Substitutions in an antibody against a Microvirga cold-shock protein

The starting design is an antibody Fv modelled against a cold-shock protein from Microvirga, with its loops spread over a short helix, the adjoining strands and a basic loop. All structures and outcomes here are computed, and none is confirmed by experiment.

Target: MMTDKVKSYDEAEGFGFIQPDDAGQDVFVNAIAVERAGLSDLVAGQMASFDTFIDRRSGMIAIHDVEAA

Starting design: VH: EVQLVESGAEVKKPGASVKVSCKASGYTFTSYIMHWVRQAPGQRLEWMGWIFPKSGKAKYSQKFQDRVTITRDTSASTAYMELSSLRSEDTAIYYCARDINPGGSDGYYDYGGYLKYWGQGTLVTVSS VL: QSALTQPASVSGSPGQSITISCTGTSSDIGGYYIDSWFQQHPGKAPKLMLYDVSKRASGVSSRFSGSKSGNTASLTISGLQAEDEADYYCSSSSMILTLVFGGGTKLTVL

Here is the predicted structure of the unmutated complex.
């Protein structure tokens, strides 16, 4: 699991991003991952712990599993 | 043997509401996204929305978001779709369908919606 | 709002191969992918045939195969049989799990 700061989360649209410390690409998170963690949203600036994958369809770095830090 | 059994056919007047049920068996109901899809006679399939039964969080198609409500009863392993302000063009077969993702057992990860299991369909007829 | 374009109909003879195309344009966040195919016989619920472009659902014959090039996905049915006569729908999902279906293709086996 990696730990980094939530950049943004739009609860109405159901997605957000985490900006990694290493200046890499933003990491995408959707509402399904957030809801599975037992969370209703993420807040910008919040620390989160997460596992990533490369979504085979889009090529984006995305979150499979997330926790509030 | 996953099974999704929907409620019986409905006949409604314009302006009414309808609530279709989908009783699930053969799997852990709370662990999988449930979708609702409709099909008017001779028309394409239309996605209406989904629910994550564990939390009750739902997402709706922009077309239906003002009129559709998707809910569940976890103790009954049942999902519901309610469509209000019915019109004649809402005459259709309404399906529940279970997603096979997320987090497949084969290490498969993506955000795709793969609708493997379907209910038998509920015909809703809106007639004046 | 995404649109998926399929031919209205295709036909083939028993034993032949046919291909059904599905072409999309995306307006969804993170893009969208044509990644599933459904077969629907009259009066029946749709049956998932392929997902993730080319993966067959369990119990689906190896006569069904899928591919993608650019924004166009293809369903190929080899060794056509009478029971393959049905409507076929492609579908796409977004990164936030919104779905759209193609208009459908009626396959006739002559």

Numbering is sequential along each chain. Antibody residues are marked heavy or light, and unmarked residues belong to the target. Heavy Trp50, Phe52, Ser55 and Lys57 meet the target helix at Ile32, Glu35 and Arg36. Heavy Tyr111 and light Met95 rest on the strands around Phe28, while light Asp52 and Ser93 engage the target's Arg56 and Arg57. This design begins as the current lead.

For the mutant with heavy Phe52Met and Tyr114Ser plus light Ile29Val and Tyr33Asp, predicted binding deteriorates sharply. The original side chains include heavy Phe52 against the helix, light Ile29 against Phe15 and light Tyr33 against Arg57. The mutant cannot be placed reliably, so its contacts are unknown.

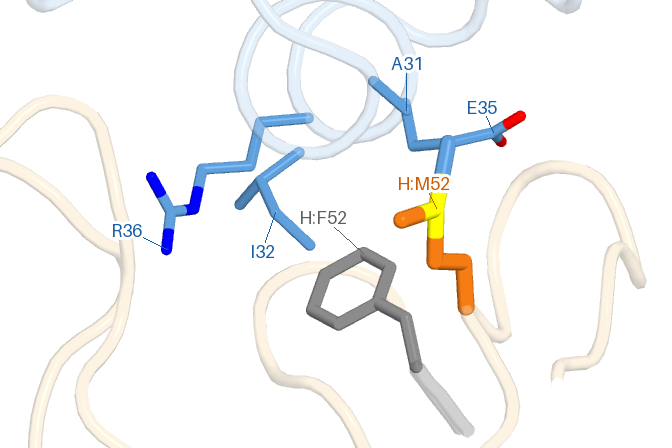
Heavy Phe52Met near Glu35 and Arg36, with the old side chain gray, the new one orange and target residues blue. These views use one predicted model apiece and draw its polar contacts as dashes; the text counts only contacts that most of the models share.

For the binder carrying heavy Ser55Ala, Pro102Ala and Tyr111Asp with light Tyr33Ile, modelled association is strongly disfavored relative to the current lead. No dependable pose emerges, but alanine lacks the hydroxyl that heavy Ser55 offers Glu35, and aspartate seems ill suited to lying between Phe28 and Phe53.

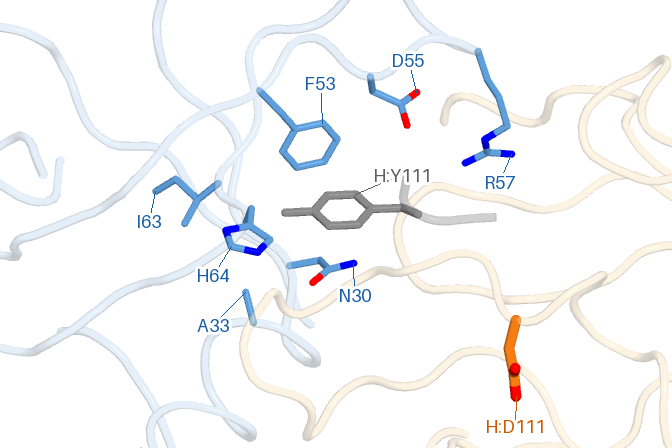
Heavy Tyr111Asp, overlaid on the earlier pose, near Asn30, Phe53 and Ile63.

With heavy Ser55His alone, predicted binding goes down. Serine hydrogen-bonds to Glu35, and a bulky ring may not reproduce that short link, although the mutant's placement is uncertain.

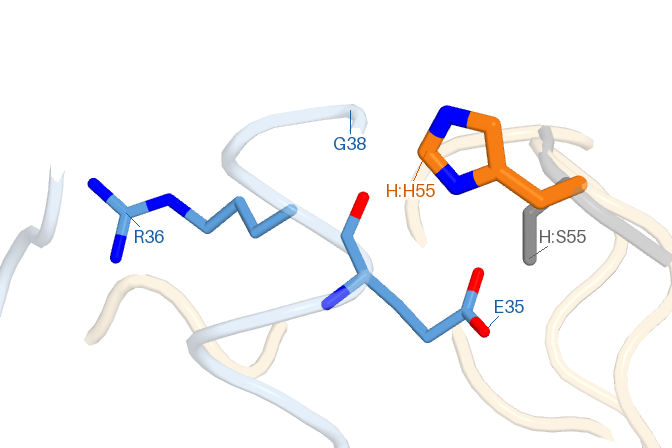
Heavy Ser55His near Glu35, Arg36 and Gly38.

Between the current lead and the mutant with light Tyr33Trp, Lys55Met, Ser93Thr and Ser94Lys, the better predicted binder is the lead, by far. Light Lys55 sits near the like charge of Arg56, but any relief from removing it may be outweighed by three larger side chains around Arg57. No trustworthy structure is available to check this.

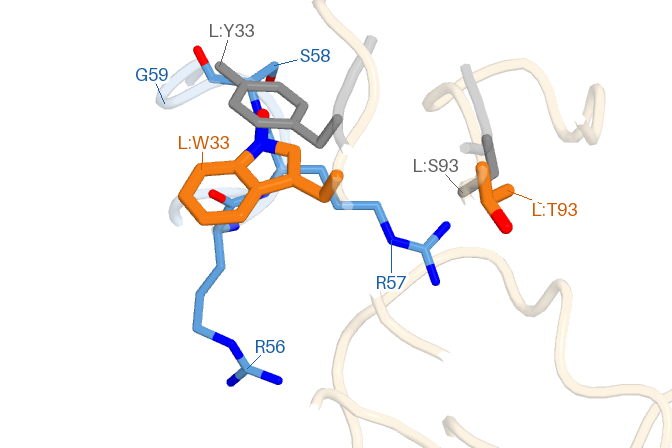
Light Tyr33Trp and Ser93Thr near the target's Arg56, Arg57 and Ser58.

The mutant with heavy Lys57Arg and Lys59Ile plus light Ser94Ala and Ile96Val is expected to bind less tightly than the current lead. Its pose is unresolved, though isoleucine has no side-chain donor to replace the hydrogen bond from heavy Lys59 to the Glu13 backbone.

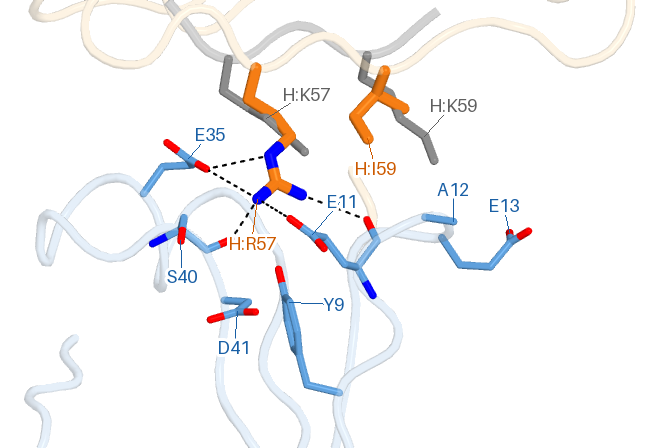
Heavy Lys57Arg and Lys59Ile near the target's Glu11, Glu13 and Glu35.

For the mutant with heavy Phe52Tyr and Tyr111Phe plus light Tyr33Phe and Leu97Phe, computed binding deteriorates. These modest changes all fall on residues that lie against the target, but without a settled pose the contacts cannot explain the loss.

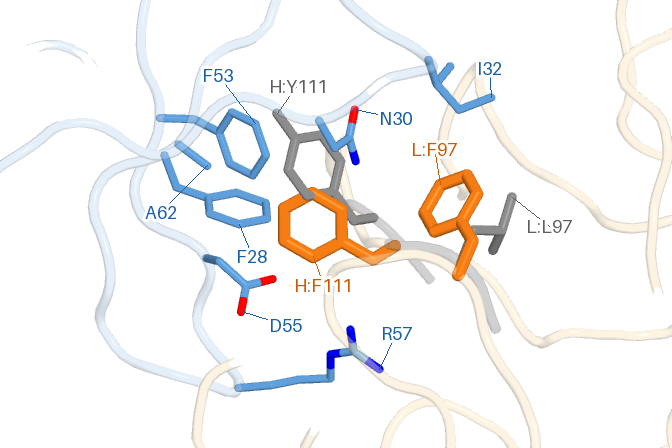
Heavy Tyr111Phe and light Leu97Phe near the target's Phe28, Ile32 and Phe53.

For the binder carrying heavy Phe52Met, Tyr108Ala, Asp110Glu and Tyr111Phe, modelled association is strongly favored over the current lead. The pose shifts. Heavy Met52 lies along Ala31, Ile32 and Glu35, perhaps because a flexible chain follows the helix better than a ring. Heavy Phe111 leaves the strands for Ile32, heavy Ala108 gives up Arg56, and heavy Glu110 only grazes Arg57. Heavy Lys59 gains a salt bridge to Glu13, and heavy Pro102 settles onto the helix. No single substitution can take the credit, and all four are carried forward.

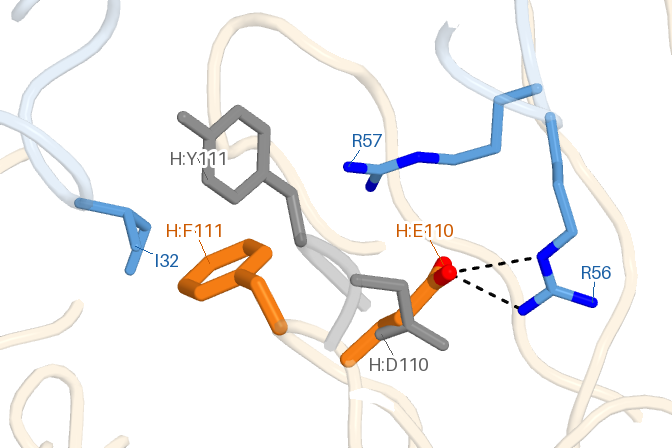
Heavy Tyr111Phe and Asp110Glu near the target's Ile32, Arg56 and Arg57, with the old binder overlaid on the new pose.

With heavy Lys57Arg and Gly112Phe, predicted binding goes up. Where lysine hydrogen-bonds to the Glu11 backbone, arginine forms salt bridges with Glu11 and Glu35 and reaches the backbone of Leu39 and Ser40, as its broad, donor-rich tip allows. Heavy Phe112 covers Ile32 where glycine has no lasting contact. Either may contribute, and both join the current lead.

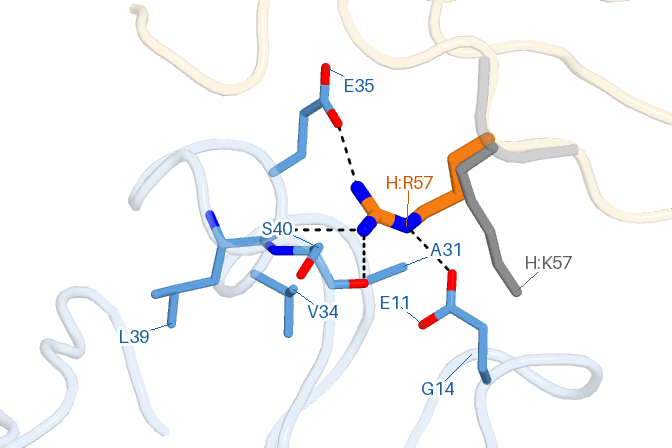
Heavy Lys57Arg near Glu11, Glu35, Leu39 and Ser40.

Between the current lead and the mutant with heavy Tyr109Thr and light Leu97Phe, the lead is predicted to bind much better. Heavy Tyr109 spans Asn30, Ile32, Phe53 and His64, probably too wide a patch for threonine, and phenylalanine may crowd the place of light Leu97 against the helix. The mutant's own contacts are uncertain.

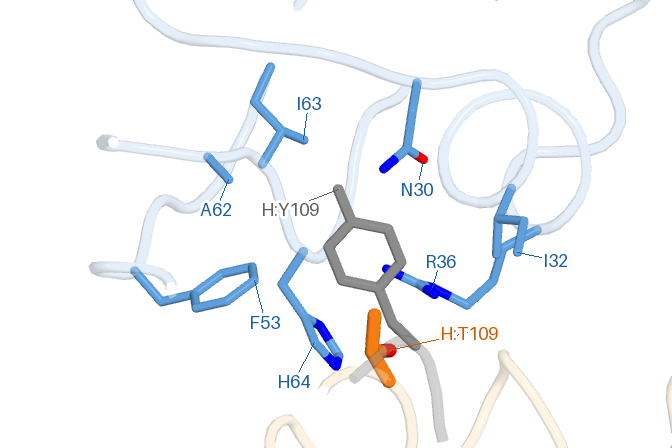
Heavy Tyr109Thr near Asn30, Ile32, Phe53 and His64.

Taken alone, heavy Ala108Tyr is expected to tighten binding. Alanine has no stable contact, whereas the restored tyrosine lies against Phe53 and His64, far along the chain in the latter case from its original partner Arg56. Neighboring heavy Tyr109 also gains contact with Phe28 and the Asn30 backbone. An aromatic ring appears to suit this aromatic patch, and the substitution is kept.

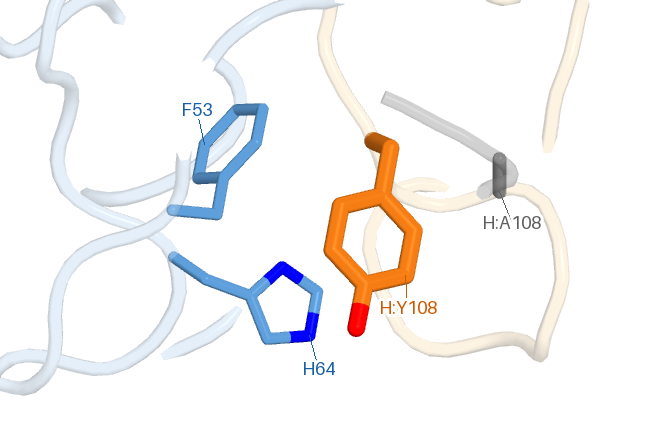
Heavy Ala108Tyr near Phe53 and His64, with the old binder overlaid on the new pose.

For the heavy Lys59Arg mutant, predicted binding deteriorates. Arginine retains the salt bridge, hydrogen bond and packing with Glu13, so the local contacts do not explain the result. Elsewhere, heavy Pro102 loses Ile32.

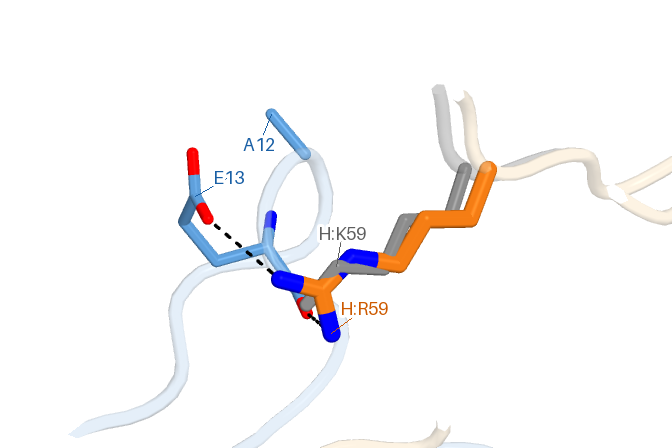
Heavy Lys59Arg near Ala12 and Glu13.

For the binder carrying light Ser93Ala, modelled association is disfavored relative to the current lead. Removing the hydroxyl removes a hydrogen bond to Arg57. Heavy-chain contacts with Ala31, Ile32 and Phe53 also thin out, suggesting that this bond helps steady the wider interface.

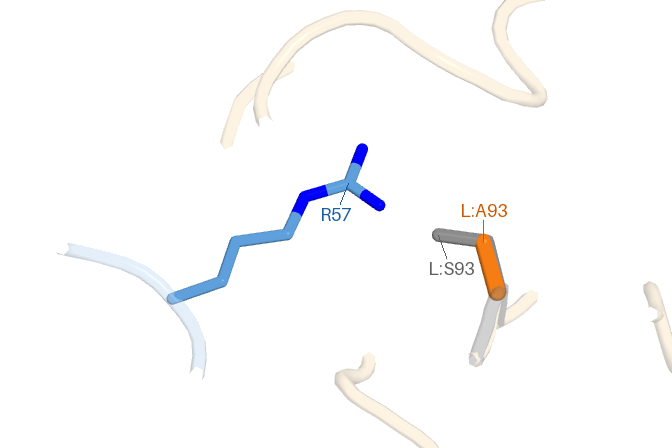
Light Ser93Ala near the target's Arg57.

With heavy Ser55His, Pro102Asp and Glu110Tyr plus light Tyr33Gln, predicted binding goes down steeply. Heavy Glu110, which in the current lead forms a salt bridge with Arg56 and hydrogen bonds along that loop, gives way to a tyrosine lying by the helix and His64. The pose shifts, and heavy Asp102 keeps none of proline's helix contacts. Both losses plausibly matter.

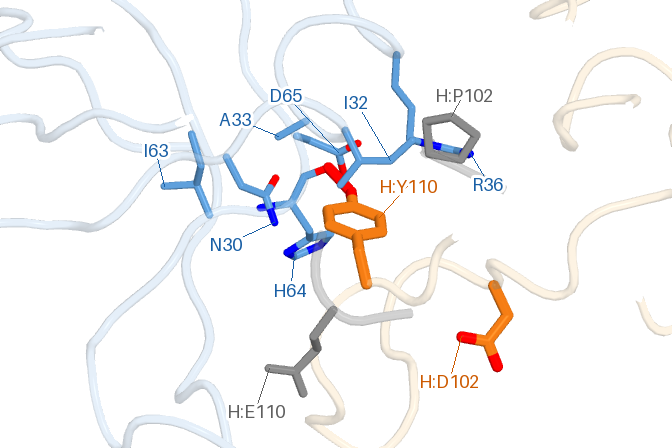
Heavy Glu110Tyr and Pro102Asp near the target's Ile32, Arg36 and His64, with the old binder overlaid on the new pose.

Between the current lead and the mutant with heavy Arg57Leu and Pro102Leu, the better predicted binder is the lead. Heavy Leu102 preserves proline's contacts, but heavy Leu57 cannot pair with Glu11 or Glu35, making it the likelier cause.

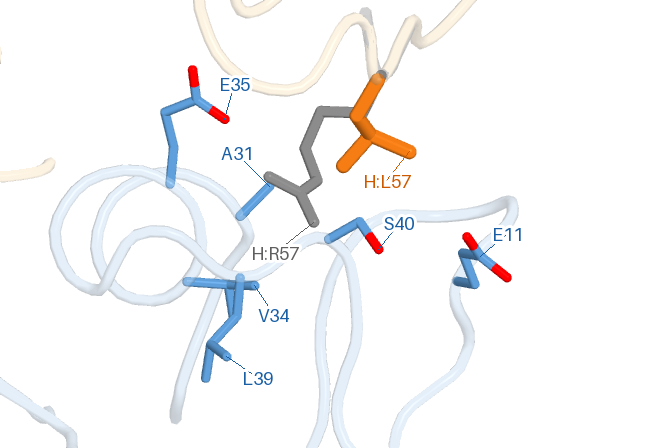
Heavy Arg57Leu near Glu11, Ala31 and Glu35.

The mutant with heavy Arg57Leu, Gly107Tyr and Phe112Arg plus light Tyr33Phe is expected to bind far less tightly than the current lead. The same salt bridges vanish, and heavy Arg112 brings positive charge beside the target's Arg56 and Arg57, probably adding repulsion. Light Phe33 keeps tyrosine's contacts, while heavy Tyr107 only brushes the target.

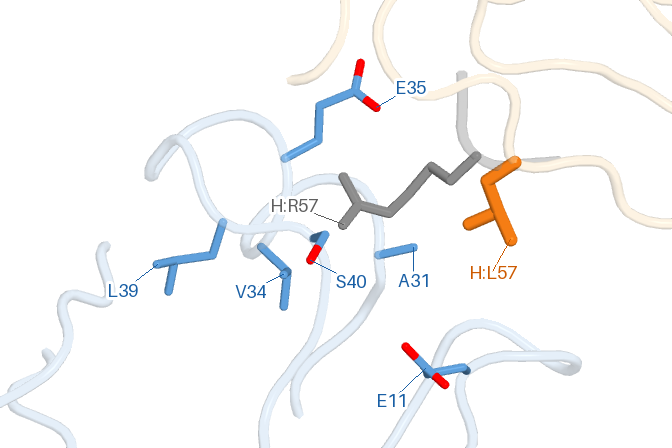
Heavy Arg57Leu near Glu11, Glu35, Leu39 and Ser40.

For the mutant with heavy Arg57Tyr and Tyr108Asn, computed binding deteriorates greatly. Heavy Tyr57 hydrogen-bonds to the backbone of Glu11, Ala12 and Gly14 but carries no charge, and heavy Asn108 keeps His64 while losing Phe53. The new hydrogen bonds apparently do not repay the lost salt bridges and packing.

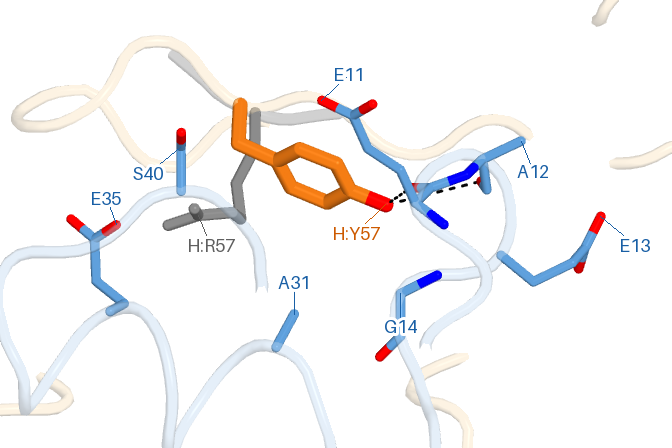
Heavy Arg57Tyr near Glu11, Ala12, Gly14 and Glu35.

For the binder carrying light Tyr33Trp and Leu97Phe, modelled association is strongly disfavored relative to the current lead. Light Trp33 loses Ser58 and light Phe97 loses Ala31, while several heavy-chain contacts lapse. The larger rings may prop the surfaces apart.

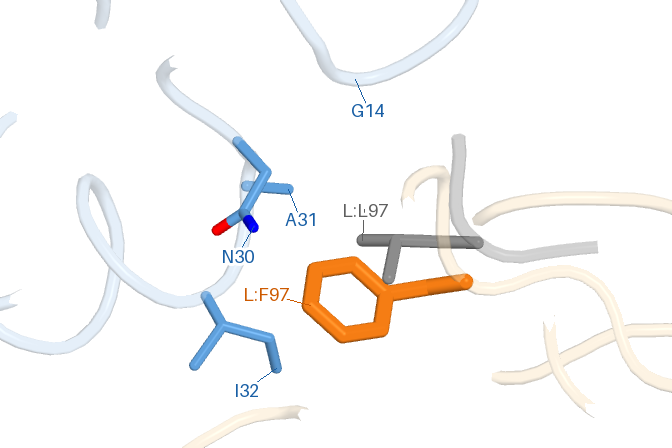
Light Leu97Phe near Asn30, Ala31 and Ile32.

With heavy Gly103Leu plus light Ile29Val, Asp52Ser and Met95Ile, predicted binding goes down. Heavy Leu103 gains Ile32, but heavy Pro102 leaves the helix. Light Val29 no longer reaches Phe17, Phe28 or Met60, light Ser52 loses the salt bridge to Arg56, and light Ile95 loses Ser58 and Met60. The shorter side chains seem to cost more than the leucine adds.

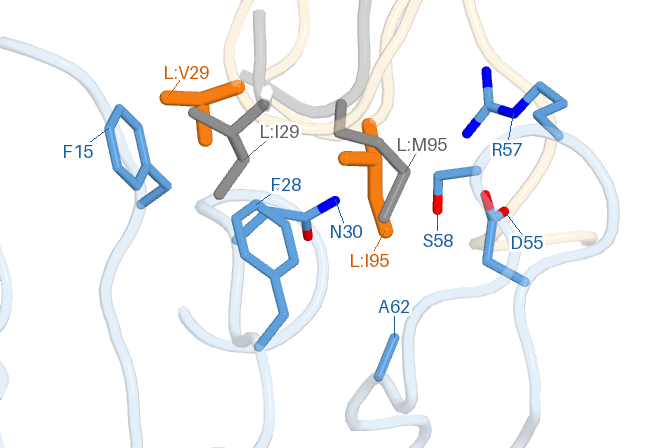
Light Met95Ile and Ile29Val near the target's Phe15, Phe28 and Asp55.

The best design overall carries heavy Phe52Met, Lys57Arg, Asp110Glu, Tyr111Phe and Gly112Phe, with heavy Tyr108 restored and the light chain unchanged. Its interface is modelled with confidence, and it is predicted to bind far better than the start.

Final design: VH: EVQLVESGAEVKKPGASVKVSCKASGYTFTSYIMHWVRQAPGQRLEWMGWIMPKSGRAKYSQKFQDRVTITRDTSASTAYMELSSLRSEDTAIYYCARDINPGGSDGYYEFFGYLKYWGQGTLVTVSS VL: QSALTQPASVSGSPGQSITISCTGTSSDIGGYYIDSWFQQHPGKAPKLMLYDVSKRASGVSSRFSGSKSGNTASLTISGLQAEDEADYYCSSSSMILTLVFGGGTKLTVL

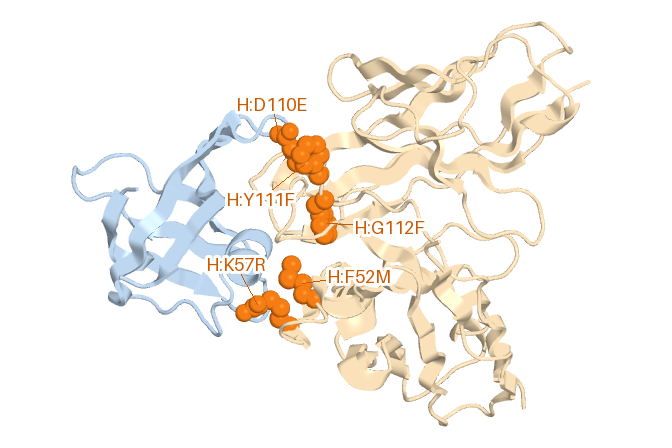
The final complex, with the target pale blue, the binder pale orange and side chains that differ from the start as orange spheres.

The predictions favor a binder that covers a nonpolar center and matches the charges on either side. In the center, heavy Met52, Pro102 and Phe112 and light Leu97 surround the target's Ile32. Aromatic heavy Tyr108 and Tyr109 cover its Phe53, and aliphatic light Ile29, Met95 and Ile96 cover its Phe28. On the acidic side, the preferred residues are heavy Arg57 for Glu11 and Glu35, heavy Lys59 for Glu13, and the small, polar heavy Ser55 for Glu35. The basic loop is met by acidic heavy Glu110 and light Asp35 and Asp52, together with the hydroxyl of light Ser93.

Single substitutions argue against histidine at heavy 55, arginine at heavy 59, and alanine at heavy 108 or light 93. Less directly, because the evidence comes from combined substitutions, the predictions also disfavor removing the charge at heavy 57, placing positive charge beside the basic loop, shrinking heavy Tyr109, and enlarging light Tyr33 or Leu97.